Researcher: The target is a STAS domain-containing protein from Nitrospirota.

Its sequence: MEITNISNSEVTIEGHIKTIEDYQKIKQALNAIIVDGQKKITINIPQSLTMTSSVIGYLLKLVFENKIDLSIMVKDEKLLNLLDVLNLVAVFKVKKM

The starting nanobody, numbered sequentially along the chain: QVQLQESGGGLVQPGGSLRLSCAASGLLSRVLSMSWYRQAPGKERELVATTEYFITEPQYADSVKGRFTISRDNAKNTVSLQMNSLKPEDTAVYYCNLEELADFRVVDYWGQGTQVTVSS

This is the structural model for those sequences.
Amino acid sequence: MEITNISNSEVTIEGHIKTIEDYQKIKQALNAIIVDGQKKITINIPQSLTMTSSVIGYLLKLVFENKIDLSIMVKDEKLLNLLDVLNLVAVFKVKKM
Amino acid sequence: QVQLQESGGGLVQPGGSLRLSCAASGLLSRVLSMSWYRQAPGKERELVATTEYFITEPQYADSVKGRFTISRDNAKNTVSLQMNSLKPEDTAVYYCNLEELADFRVVDYWGQGTQVTVSS
């Protein structure tokens, strides 16, 4: 899994979100955006079929504790369905790519 | 209230095997993961193995890879840990953990633990 900064508030997550190491990379990249002072974050997820519980928990903290305006663009229907059954589509402002 | 009950611990010789089991009871809605942790005397609790509900590949601590196998029965909300080729350093209290998504928070539940002792 690799993360590319598209802008100072937008990242693309390439590959699959499966491991504790993947979570640490995501946390590090998004924490850097927050420390830079951004209040809006866009995350593009073009391949991952899944999201770990650690990433879900982290993103929820960003929305509810850090008051981040989060938007997540997903390609794969399995990931969209995962977020939908967890009632996270509205919270993460999820849209299909 | 969710409760976790571990079983299957005991005393075993080096090179032996044990199978731990953990059953979750109570009202569960959106289970995210089930995991095994262990804690040896004087040490911090460490992750041994974890299985995520939406991910097919389990994750293992490096110290147990190839020797331990985690498996889950979603219908029974039960997780098991097959421990083979046991070593004295595997001696610990083993704890079951369950993560649930409740009210947009991830909530942890823990069992009381089961003792595994590897000694000749």

Modeller: Every structure and binding outcome here is a computed prediction, not a measurement.

Researcher: What does valine in place of Arg30, in the binder's CDR1, do?

Modeller: Predicted affinity increases, and this becomes the incumbent. Arginine rests against the target's Leu86 and hydrogen-bonds to its backbone, whereas valine only grazes that residue. The binder's Leu101 also loses touch with target Leu88. These lost contacts don't explain the gain.

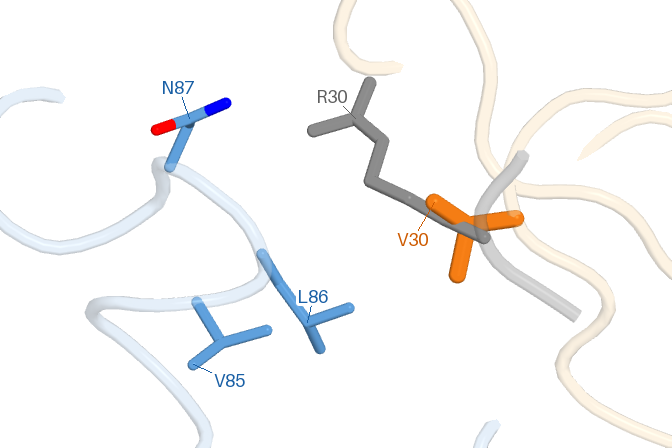
Valine in place of Arg30 near target Val85, Leu86 and Asn87, with the old side chain gray, the new one orange and target residues blue. The close-ups each come from a single predicted structure, whose polar contacts are dashed; some don't hold up in repeat predictions, and the text doesn't count them.

Researcher: Next is histidine in place of Glu99, in CDR3.

Modeller: That brings a predicted gain and is carried forward. Glutamate hydrogen-bonds to the target's Ser53, and histidine keeps such a bond while also lying against the serine. Elsewhere, binder Ser33 gains a hydrogen bond to target Ser53, and binder Val106 meets target Ile56. A compact polar ring may fit this spot more snugly than a flexible acid.

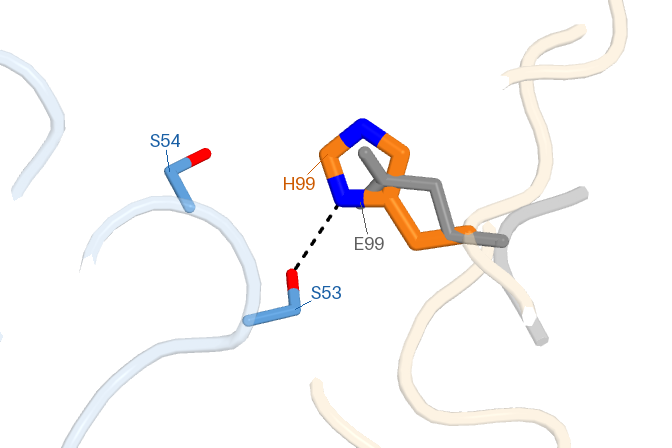
Histidine in place of Glu99, with target Ser53 and Ser54.

Researcher: And tyrosine in place of Phe54, in CDR2?

Modeller: The edit is predicted to be neutral, so the incumbent stays. Both rings sit against the target's helical Leu82 and Leu86. The ring presumably supplies the useful nonpolar surface, and the added hydroxyl finds no hydrogen-bonding partner on the target.

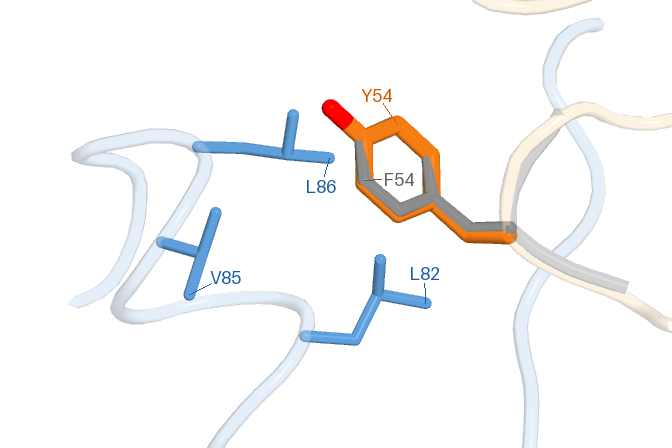
Tyrosine in place of Phe54, with target Leu82, Val85 and Leu86.

Researcher: How does asparagine in place of Leu32, in CDR1, fare?

Modeller: The design is far less likely to bind, by the model, and is dropped. Leucine touches both Ser53 and Leu86 of the target, while the variant cannot be placed reliably. Asparagine is similar in size but polar, so it probably makes a poor neighbour for the target's leucine.

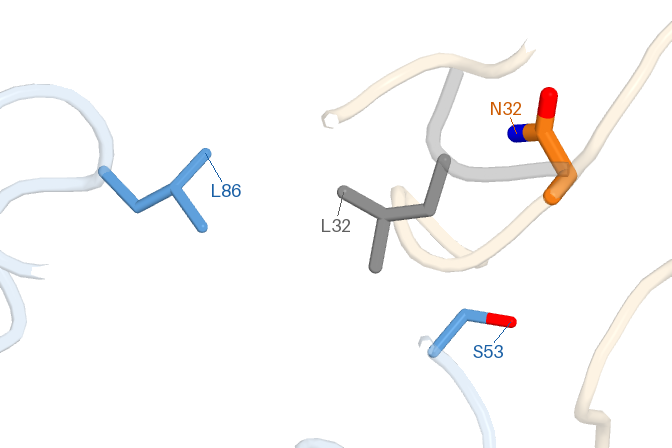
Asparagine in place of Leu32, with target Ser53 and Leu86.

Researcher: This round combines tryptophan in place of Val30, phenylalanine in place of Leu32 and histidine in place of Ile55.

Modeller: The result is a large predicted loss, and none is kept. In the incumbent, Val30 skims target Leu86, Leu32 meets target Ser53 and Leu86, and CDR2's Ile55 lies along the target's loop at Thr50 and Thr52. The variant has no dependable binding geometry. Introducing these rings could crowd the interface, but this round cannot single out an edit.

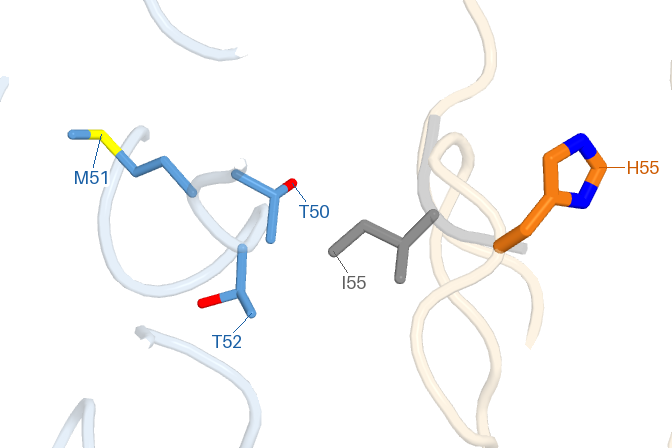
Histidine in place of Ile55, with target Thr50, Met51 and Thr52.

Researcher: What about arginine in place of His99?

Modeller: Predicted affinity decreases, so histidine remains. Arginine hydrogen-bonds to the target's Ser53 and Ser54, but gives up histidine's close packing with Ser53. Considering glutamate too, I infer that fit matters more here than extra hydrogen bonding from a long, charged side chain.

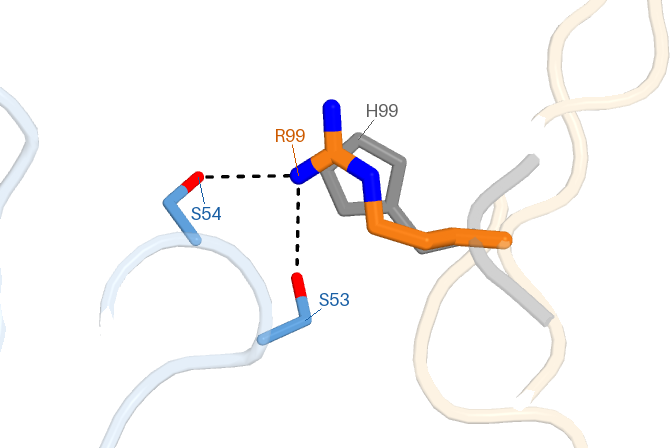
Arginine in place of His99, with target Ser53 and Ser54.

Researcher: Now CDR1 takes isoleucine in place of Leu28, arginine in place of Val30 and alanine in place of Ser33.

Modeller: Together they are predicted to be beneficial, and all pass into the incumbent. Position 28 has no lasting target contact with either residue. The restored Arg30 leans on target Leu86, without its original backbone hydrogen bond. Ala33 only brushes target Ser53, where serine made a hydrogen bond, and binder Phe54 picks up target Val85.

Better nonpolar packing may outweigh the lost bond, though no single edit can take the credit. Since removing Arg30 earlier gave a predicted gain, its value may depend on its neighbours.

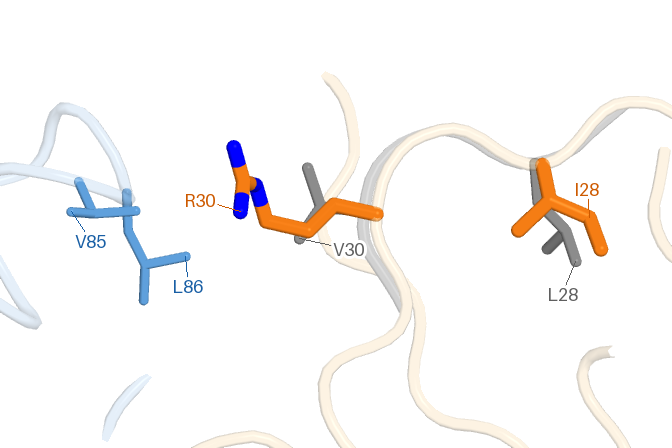
Arginine in place of Val30 and isoleucine in place of Leu28, with target Val85 and Leu86.

Researcher: What happens with valine in place of Glu52, in CDR2?

Modeller: Predicted affinity decreases sharply, and the edit is discarded. Glutamate nestles against the target's Thr52 and Ser53, hydrogen-bonding to both the backbone and side chain of Ser53. Valine's side chain can form no such bonds, and the model finds no convincing arrangement for the complex. The glutamate seems to anchor the binder where this target helix begins.

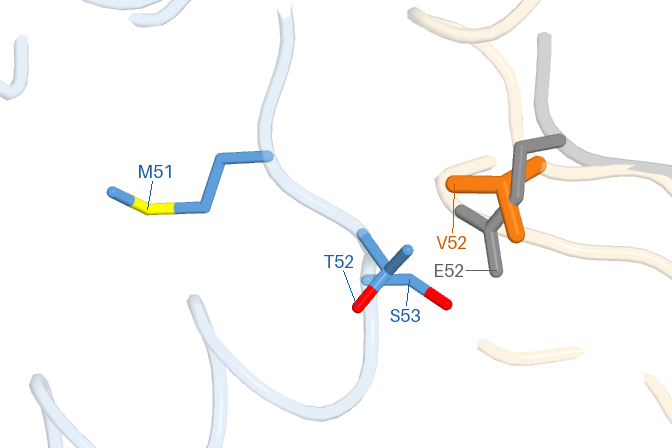
Valine in place of Glu52, laid onto the earlier design's pose, with target Met51, Thr52 and Ser53.

Researcher: And isoleucine in place of Leu101, in CDR3?

Modeller: It is predicted to be strongly deleterious, so leucine stays. Leucine contacts target Leu86, whereas isoleucine contacts target Leu88 instead, and binder Phe54 loses target Val85. The side chains are equally large and both hydrophobic, which points to shape: branching nearer the backbone may disturb the packing around target Leu86.

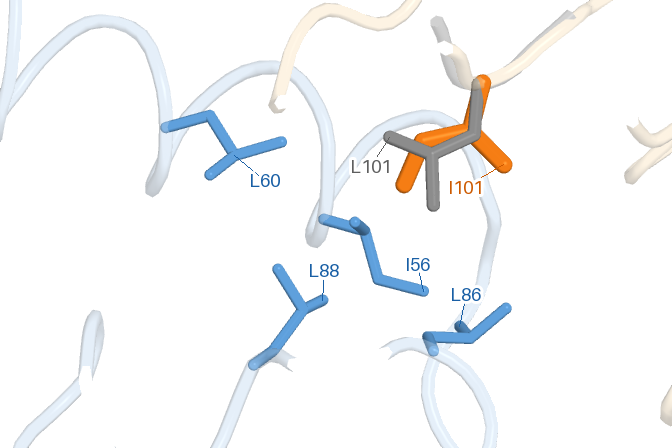
Isoleucine in place of Leu101, with target Ile56, Leu60, Leu86 and Leu88.

Researcher: What does phenylalanine in place of Leu32 do by itself?

Modeller: By the model, binding becomes much less likely, and the incumbent stands. Leucine's fit against target Ser53 and Leu86 gives way to an uncertain placement of the binder. Being hydrophobic is apparently not enough, and the ring may be too bulky. This edit could also account for the predicted loss in the earlier combination containing it.

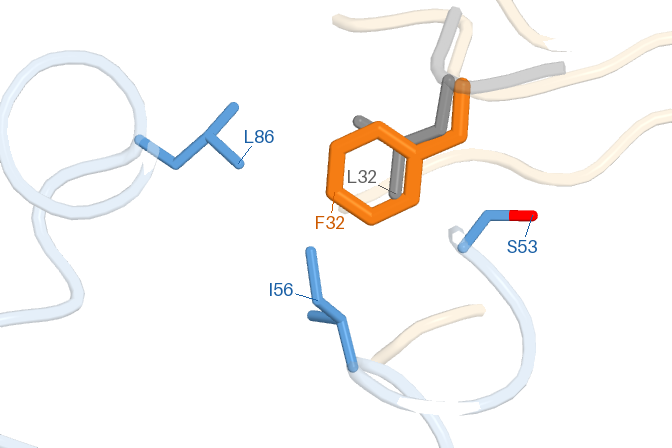
Phenylalanine in place of Leu32, with target Ser53, Ile56 and Leu86.

Researcher: Next come valine in place of Phe54, leucine in place of His99 and arginine in place of Leu101.

Modeller: There is a steep predicted loss, with nothing carried forward. The old residues cover target Leu82, Val85 and Leu86 through Phe54, Ser53 through His99, and Leu86 through Leu101. The variant yields no trustworthy complex. Shrinking a hydrophobic side chain, removing a hydrogen-bonding group and putting charge beside nonpolar residues could each contribute.

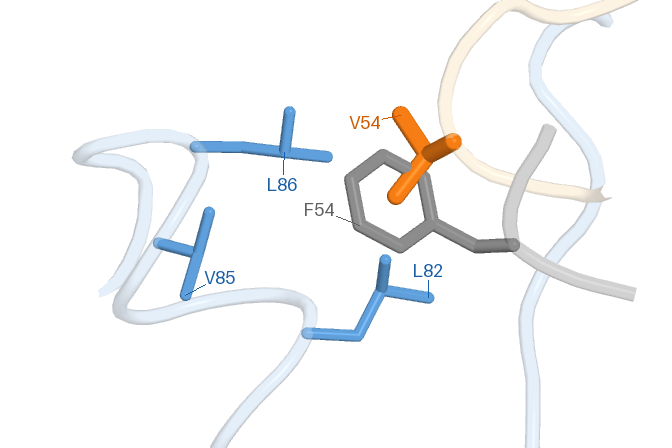
Valine in place of Phe54, with target Leu82, Val85 and Leu86.

Researcher: How about tyrosine in place of Phe54, serine in place of Ile55 and tyrosine in place of Phe104?

Modeller: Predicted affinity is about unchanged, and the incumbent is retained. Tyr54 keeps target Leu82 and Leu86 but misses Val85. Ser55 keeps target Thr50 but misses Thr52. In CDR3, Tyr104 occupies the same target patch as phenylalanine: Leu60, Phe64, Leu88 and Val91. Preserving the aromatic rings may be what matters, although opposing effects could cancel.

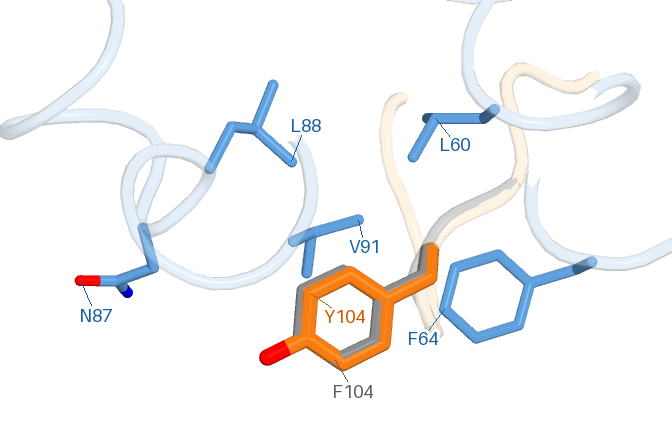
Tyrosine in place of Phe104, with target Leu60, Phe64, Asn87, Leu88 and Val91.

Researcher: What follows from isoleucine in place of Leu32?

Modeller: A large predicted loss follows, so Leu32 is kept. Isoleucine still meets target Ser53 but no longer reaches target Leu86. Taken with asparagine and phenylalanine, this suggests the position needs leucine's particular shape as well as its nonpolar character.

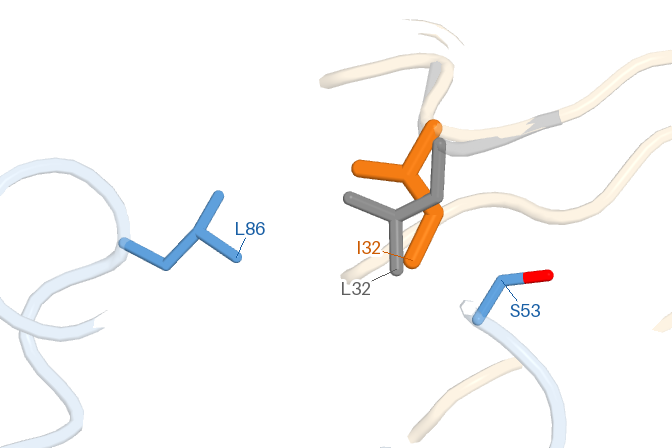
Isoleucine in place of Leu32, with target Ser53 and Leu86.

Researcher: And isoleucine in place of Val31, in CDR1?

Modeller: The design is about as likely to bind, by the model, and the edit is not adopted. Neither residue makes sustained contact with the target, so the extra carbon probably has nothing to add.

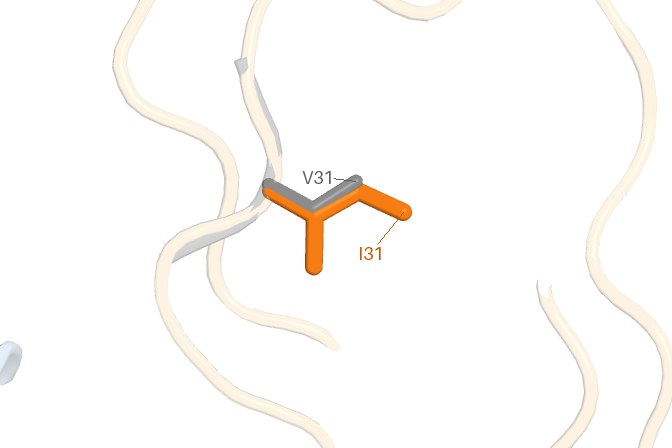
Isoleucine in place of Val31, with no target residue near enough to draw.

Researcher: What about alanine in place of Thr56, in CDR2?

Modeller: It is predicted to be neutral, leaving the incumbent as it is. Neither threonine nor alanine consistently touches the target, so removing the hydroxyl appears to cost the interface nothing.

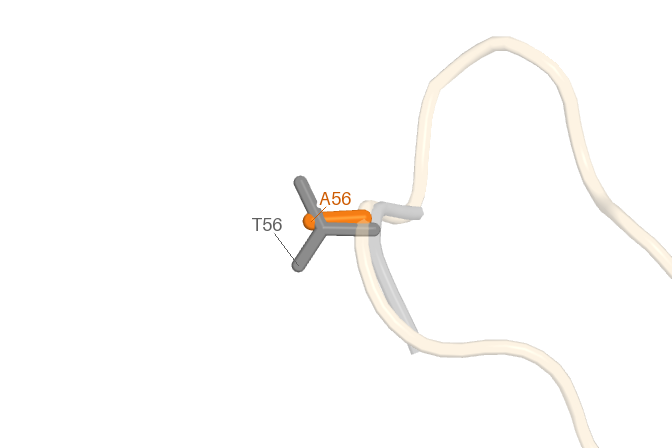
Alanine in place of Thr56, with no target residue near enough to draw.

Researcher: This round has methionine in place of Phe54, leucine in place of His99 and tyrosine in place of Leu101.

Modeller: Predicted affinity decreases greatly, and the set is dropped. Met54 retains target Leu82 but loses Val85 and Leu86. Leu99 has only a glancing contact with target Ser53 and no hydrogen bond. Tyr101 keeps target Leu86, adds a hydrogen bond to its backbone and reaches target Leu60. Binder Phe104 gains target Asn87, while binder Val106 loses target Ile56. The new contacts seemingly cannot repay the lost ones, but the edits' shares cannot be separated.

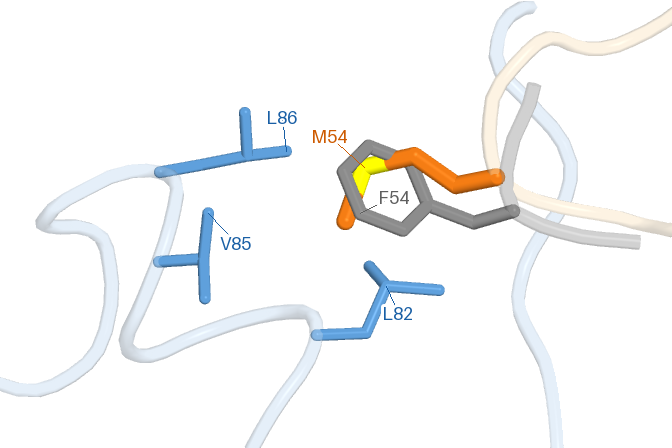
Methionine in place of Phe54, with target Leu82, Val85 and Leu86.

Researcher: And tyrosine in place of Phe104 on its own?

Modeller: There is no clear predicted change, so phenylalanine stays. Either ring sits against target Leu60, Phe64, Leu88 and Val91. This hydrophobic patch appears to accommodate the hydroxyl without benefiting from it.

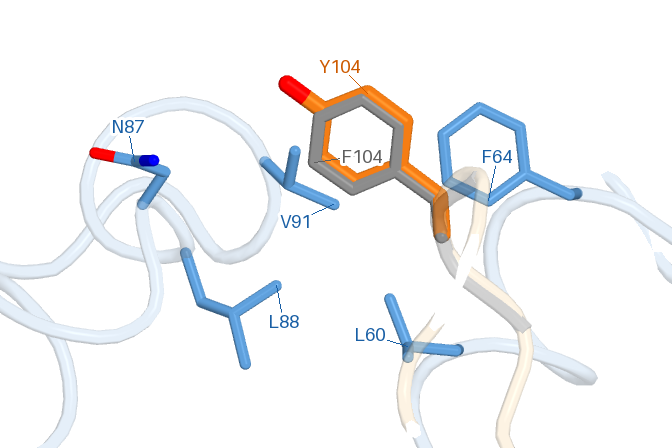
Tyrosine in place of Phe104, with target Leu60, Phe64, Asn87, Leu88 and Val91.

Researcher: Which design is best overall?

Modeller: The incumbent from round seven, which has a confidently modelled interface and a large predicted gain over the start. It carries isoleucine in place of Leu28, alanine in place of Ser33 and histidine in place of Glu99, with position 30 back at arginine.

Its sequence: QVQLQESGGGLVQPGGSLRLSCAASGLISRVLAMSWYRQAPGKERELVATTEYFITEPQYADSVKGRFTISRDNAKNTVSLQMNSLKPEDTAVYYCNLHELADFRVVDYWGQGTQVTVSS

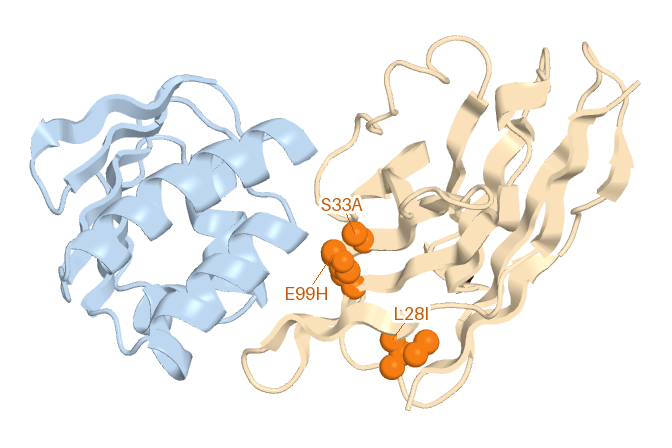
The whole final complex, with the target pale blue, the binder pale orange and side chains that differ from the start as orange spheres.

Researcher: So what does this target want from a binder?

Modeller: The predictions favor a polar anchor beside closely fitted hydrophobic packing. At target Ser53, they favor the binder's Glu52 for hydrogen bonds and His99 for both bonding and packing. Around target Leu86, they favor leucine at binder positions 32 and 101. Phenylalanine or tyrosine suits binder position 54, against target Leu82 and Leu86, and position 104, against target Leu60, Phe64, Leu88 and Val91.

Binder positions 31 and 56 tolerate the modest edits tried, and position 30 shows no consistent preference. The predictions argue against valine at 52, arginine at 99, and polar or bulky replacements at 32. Even isoleucine is a poor predicted substitute at 32 or 101, where in each case it loses contact with the target's Leu86.